User: My target is dihydroneopterin triphosphate diphosphatase from Pseudomonadota: MPELHANTARLHTLFKRPESVLVVVYTVDLDVLLLCRREPAGFWQSVTGSLESGERPGAAARRELLEETGIDAEVTDHSTSRSFPIRSIWRKRYAPGVTDNLEHEFSVQLPQRCSVRLNPSEHAQYCWLPMVEAIARVSSHTNRAALQSILKAEG

My starting design is an 88-residue minibinder: VSDDPNSPDGKRRERQAIGRRRARTALAFVVAHDPGKADEADDLLRRALADPENRAVFRRVRELASEVVTRHLEAESAARGLSPYDDR

The two are predicted to dock like this:
């Protein structure tokens, strides 16, 4: 077996955790920040990313927000998580036997739109859209559910 | 009326201005994507402007916009033969 004791530790540190955060960034006017993934093309999303080893969801949410957008702000924990199956094209990034990801929902409300400093290795571009348009634009159903939940609660 | 934005009156005016902007944006989307809802959208806007504290009206605005978005997404998916859902 290529995975010896040391390889098992390396495999653990090399694999993504099947636990992630979603951070909806929006303004008091319900403009929503969306990021366009480099891969796949045309995949629009809120801030998202896997937890690091030993990381709690709230710490991951704040870290991913900063890394992906340059925004340093406190996040609101929605105390909501959703599971989704990991697409086959990405399963090699996870340990064998992992098929589902658990996503924790967070948000940040800003007073107005702001410029964003993208991580170009992850996202090619960004835009601000009204919430109702953002709901139509996002590619992921859990992202859409999070936006719809905020729309129902905020307005 | 106080000009101080941090006074209770000032905070109320700001909240009401935000609510009006949100309602206008949502209802413009509704009219643009479901012209059959234009009369309801016009009525809701009129009522939201007349009573900016009417929570039921603003809730209906959000519900209507969500309904129109959902219908649009389902129609788009059916026309293309694609699921409206995509895993990450």

How does it sit on the target?

Expert: Every structure and outcome here is predicted, not measured. On binder helix 1, I18, T25 and F29 rest against target V28, P130 and V132/E133 respectively, while R21 and R22 form salt bridges with target D29 and E154. On helix 3, R62, V69, T70 and L73 meet the target's C-terminal region. The binder's tail adds contacts, mostly through R88.

User: Binder L45, on helix 2, has no steady contact with the target. What's the verdict on L45D?

Expert: Unfavourable, with weaker predicted binding. The aspartate makes no steady contact either, so the interface doesn't explain the loss. Replacing leucine with a charged, poor helix former may unsettle the binder's fold.

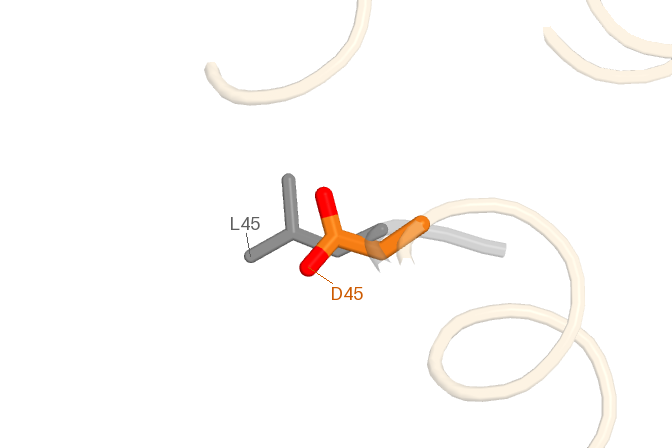
L45D, with the old side chain gray and the new one orange; target residues, blue in close-ups, are too distant to appear here. In every panel, a dashed line is a polar contact in that particular model; a bond that most other predictions lack is treated as absent in the text.

User: Binder R22 pairs with target E154, lies against D29 and L30, and hydrogen-bonds to the V28 and E154 backbones. Binder R62 bonds to the backbones of target K152 and G155. Does R22V with R62L favour binding or disfavour it?

Expert: Strongly disfavours it in the prediction, which finds no reliable bound arrangement. Neither new side chain can make those polar links, a plausible cause, though the two changes can't be judged separately.

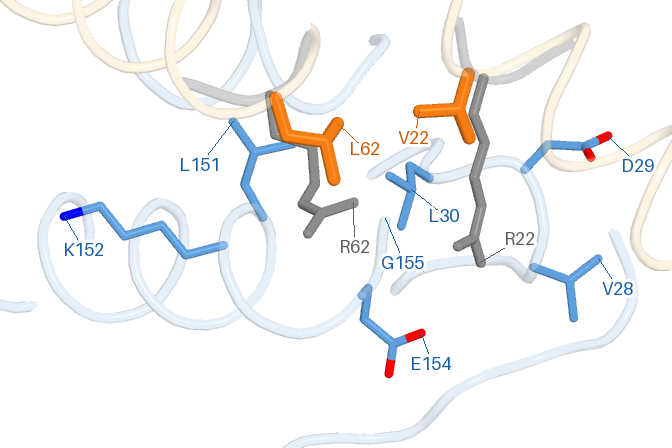
R22V and R62L overlaid on the reference pose, with target V28, D29, L30, K152, E154 and G155.

User: Binder I18 rests on target V28. Would I18K, together with R22V, make the binder better?

Expert: Probably not; it looks far worse, and the modelled binder can't be placed with confidence. Both failed pairs remove R22, which casts suspicion on that change without isolating it.

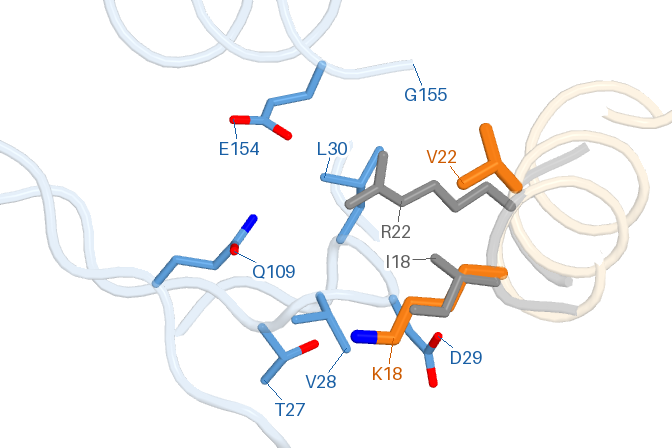
I18K and R22V overlaid on the reference pose, near target V28, D29, L30 and E154.

User: Binder F58, on helix 3, only grazes target G155. What would you expect F58N to do to binding?

Expert: Probably strengthen it, so this variant becomes the reference, the design that further changes build on. N58 has no steady target contact. Binder R62 takes over the bond to the target's E154 backbone from binder R22 and releases target G155. That exchange doesn't clearly explain the gain; perhaps a polar residue suits a spot where the ring had little to cover.

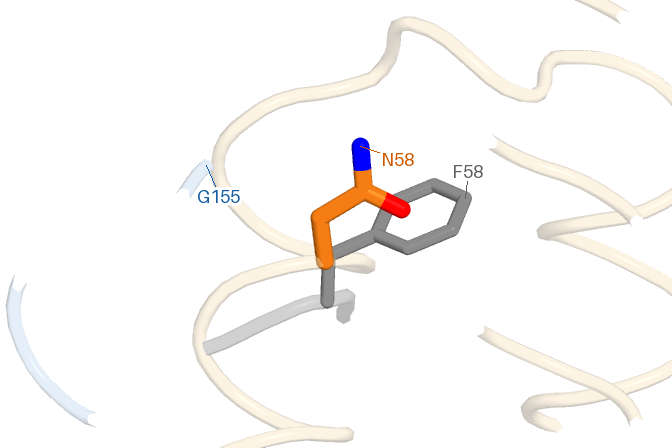
F58N beside target G155.

User: Binder L73, on helix 3, leans on target R144. Is L73V a gain or a loss?

Expert: Seemingly a large gain in predicted binding, and it joins F58N in the reference. V73 touches target A136 as well as R144, and binder S66 gains a hydrogen bond to target Q148. The shorter side chain may let the helix settle more snugly.

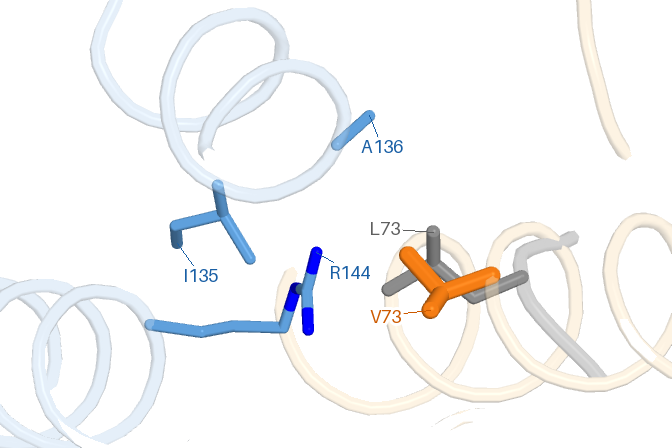
L73V with target I135, A136 and R144.

User: Binder V69, a turn away, now sits against target I135 and A136. Would skipping V69I mean missing a better binder?

Expert: No, drop it; predicted binding declines sharply. I69 meets target V132 and I135, while binder S66 and T70 lose their hydrogen bonds to target Q148. The extra carbon may wedge the helices apart.

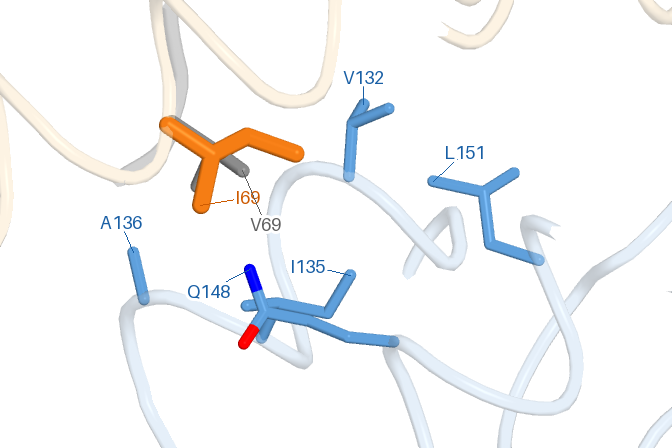
V69I among target V132, I135, A136 and Q148.

User: Binder A65, on helix 3, just brushes target V132. What's the verdict on A65E?

Expert: Unfavourable, with much weaker predicted binding. Glutamate reaches target V132 and L151, but the binder shifts, and helix 1 loses packing against target D29 and P130. A long, charged side chain probably fits poorly in this tight, nonpolar space.

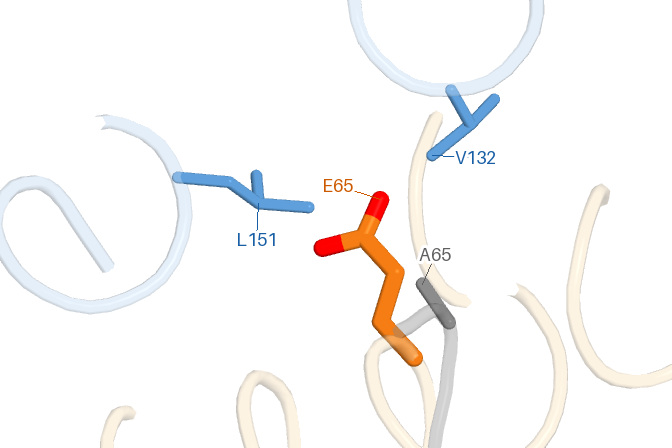
A65E with target V132 and L151.

User: Binder F29, on helix 1, covers target V132 and E133. Does F29Y favour binding or disfavour it?

Expert: Neither, the prediction suggests, so F29 stays. Tyrosine covers the same residues, and its hydroxyl seems to add nothing to what the ring provides.

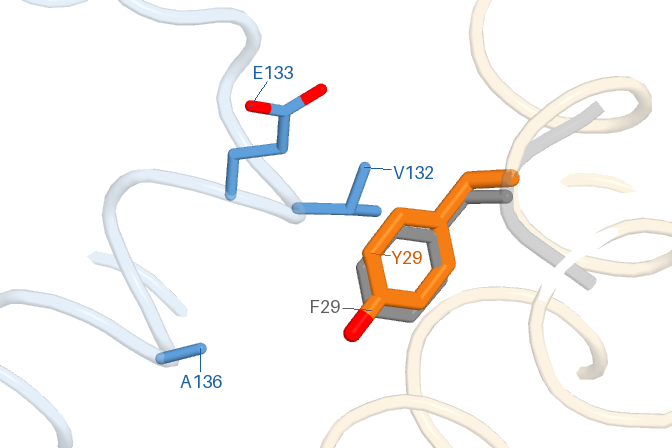
F29Y with target V132, E133 and A136.

User: Binder V73 touches target A136 and R144. Would V73D make the binder better?

Expert: Probably not; it looks far worse, with no dependable predicted complex. Although aspartate could in principle pair with target R144, this spot seems to need nonpolar packing, and burying a charge is costly.

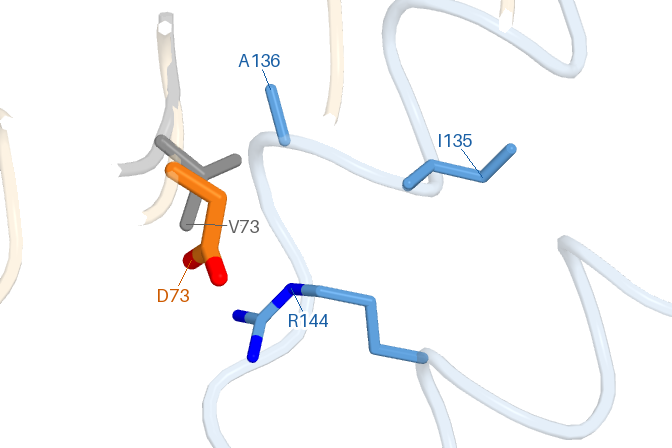
V73D near target I135, A136 and R144.

User: Binder T25, on helix 1, rests on target P130. What should T25K do to binding, if anything?

Expert: Probably nothing, by the prediction, and T25 stays. Lysine still touches target P130, adding a salt bridge to D31 and a hydrogen bond to the D29 backbone. These may only repay the cost of shedding water and immobilising a flexible side chain.

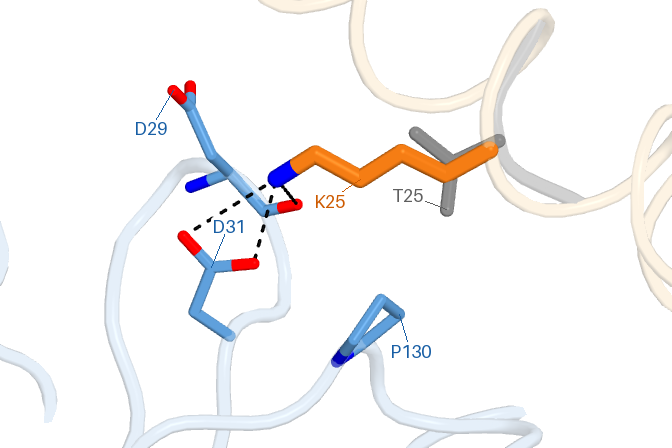
T25K with target D29, D31 and P130.

User: Binder R88, in the tail, now lies against target F43 and R87, and binder F29 still covers target V132 and E133. Is F29L with R88M a gain or a loss?

Expert: Seemingly a large loss in predicted binding. M88 keeps the same partners, while L29 trades target V132 for P130. Binder V69 picks up target V132, but helix 3 loses hydrogen bonds to target Q148 and the L151 backbone. Losing the ring may alter how the helices sit, though either change could be responsible.

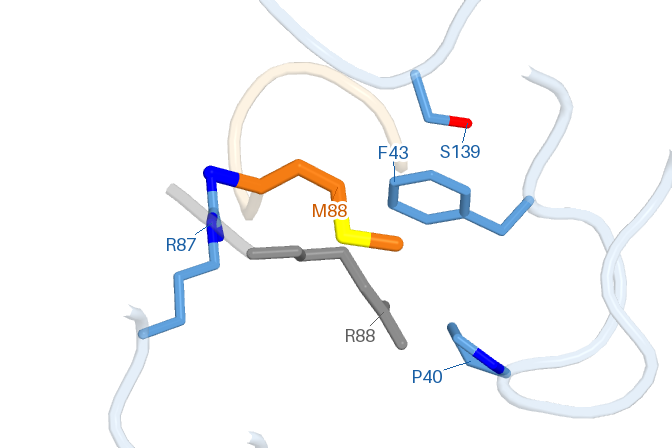
R88M with target P40, F43, R87 and S139.

User: Back at binder V69, against target I135 and A136, would skipping V69A mean missing a better binder?

Expert: No, drop it; predicted binding declines. Alanine keeps only target I135, and the binder moves. With isoleucine apparently too large and alanine too small, valine seems to match the space.

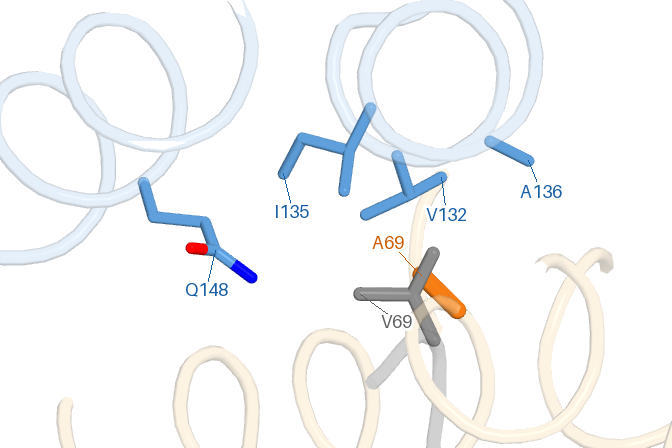
V69A among target V132, I135, A136 and Q148.

User: Binder H72, on helix 3, scarcely reaches target A136. What's the verdict on H72K?

Expert: Neutral. Predicted binding is about unchanged, so H72 stays. Lysine makes the same glancing contact, suggesting that this edge position contributes little.

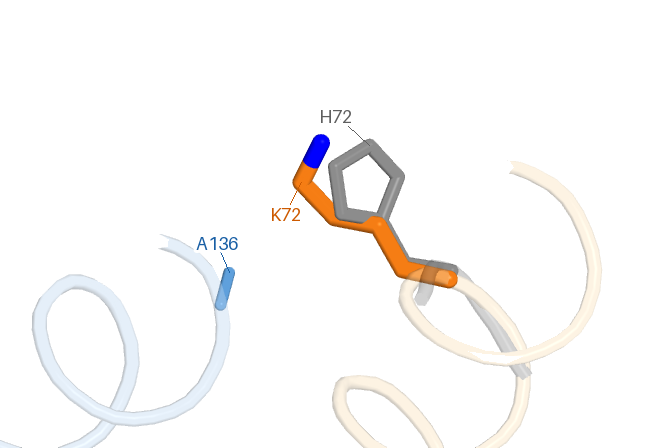
H72K beside target A136.

User: Binder R22 still bonds to the target's V28 backbone, lies against its D29 and L30, and pairs with its E154. Does R22F favour binding or disfavour it?

Expert: Disfavours it, as modelled. The ring settles on target L30 and L151, and the binder shifts. Binder I18 and R21 gain contacts around target D29 and D31, but binder F29, R62 and V73 lose links to target E133, K152 and A136 respectively. Arginine's polar bonds probably hold an alignment that nonpolar packing can't.

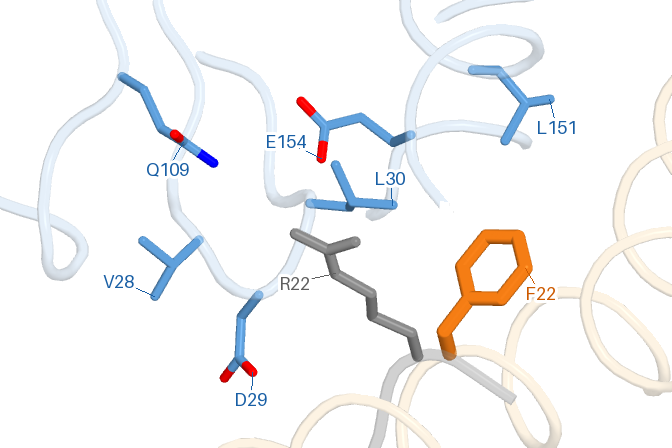
R22F with target V28, D29, L30, L151 and E154.

User: Would R22Y with V73Q make the binder better? That replaces the same arginine and the valine against target A136 and R144.

Expert: Probably not; it looks far worse, and no convincing complex is predicted. Tyrosine can't form the salt bridge, and glutamine brings a longer, polar group to a snug spot. Either or both could account for it.

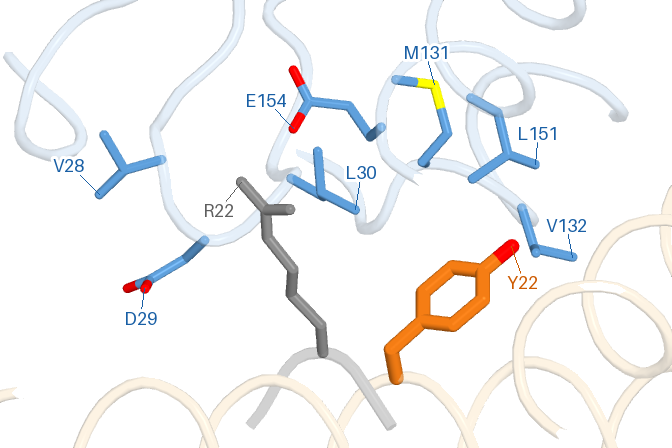
R22Y near target V28, D29, L30, L151 and E154.

User: Binder A65 still only brushes target V132. What would you expect from A65Q?

Expert: Binding is expected to weaken greatly. Glutamine reaches target V132 and L151 and the binder shifts. Helix 3 gains contacts with target V132 and G155, but helix 1 loses packing on target D29, P130 and E133. Since neutral glutamine fares like glutamate, size is a likelier cause than charge.

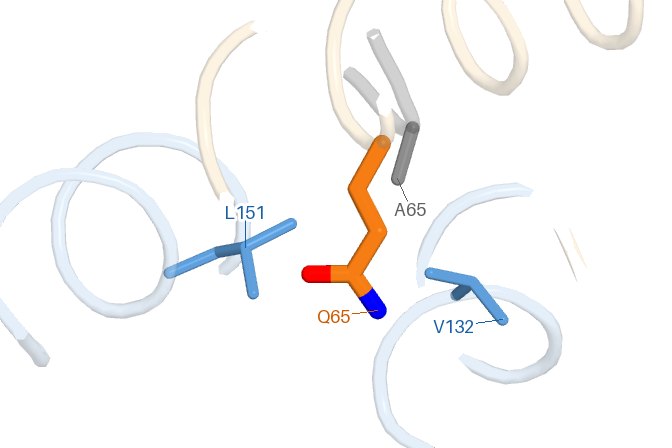
A65Q with target V132 and L151.

User: On helix 3, binder R62 now bonds to the backbones of target L151 and K152, and lies against those residues, E154 and G155. Binder S66 bonds to target Q148. Is R62T with S66L a gain or a loss?

Expert: Seemingly a gain in predicted binding, and both changes enter the reference. T62 touches target L151 and G155, while L66 lies across target Q148, L151 and K152. Nonpolar packing may outweigh the lost hydrogen bonds, though neither change can be credited alone.

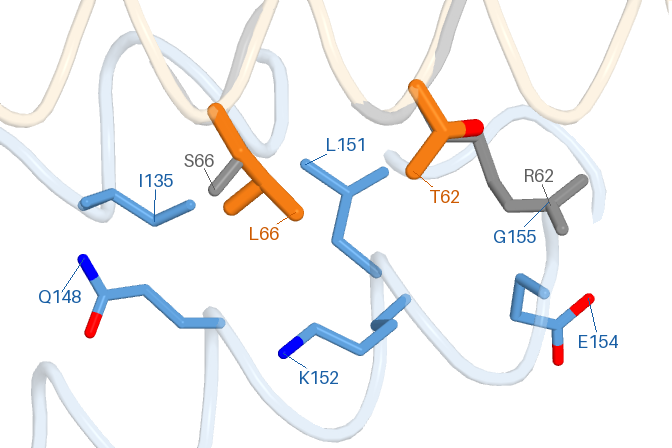
R62T and S66L with target Q148, L151, K152, E154 and G155.

User: Which design comes out best overall?

Expert: The one carrying F58N, R62T, S66L and L73V. It is predicted to bind far better than the start, with a confidently modelled interface: VSDDPNSPDGKRRERQAIGRRRARTALAFVVAHDPGKADEADDLLRRALADPENRAVNRRVTELALEVVTRHVEAESAARGLSPYDDR

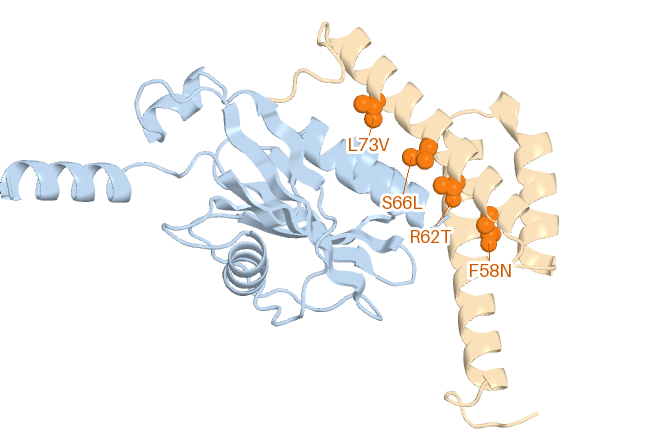
The final complex, with the target pale blue, the binder pale orange and the side chains that differ from the start as orange spheres.

User: So what does this target want from a binder?

Expert: The predictions favour a polar anchor on helix 1 and closely fitted packing along helix 3. On helix 1, that means arginine at 22, linking target E154 and the V28 backbone, and an aromatic ring at 29 over target V132 and E133.

On helix 3, they favour alanine at 65 and valines at 69 and 73, facing target V132, I135, A136 and R144, with binder T70 bonding to target Q148. Threonine at 62 and leucine at 66 do well as a pair around target L151, and asparagine is preferred to phenylalanine at 58. Binder positions 25 and 72 accept lysine without benefit.

The predictions disfavour long side chains at 65, a larger or smaller residue at 69, aspartate at 73 and trading binder R22 for a nonpolar group. They also disfavour aspartate at 45, even though that position makes no steady contact with the target.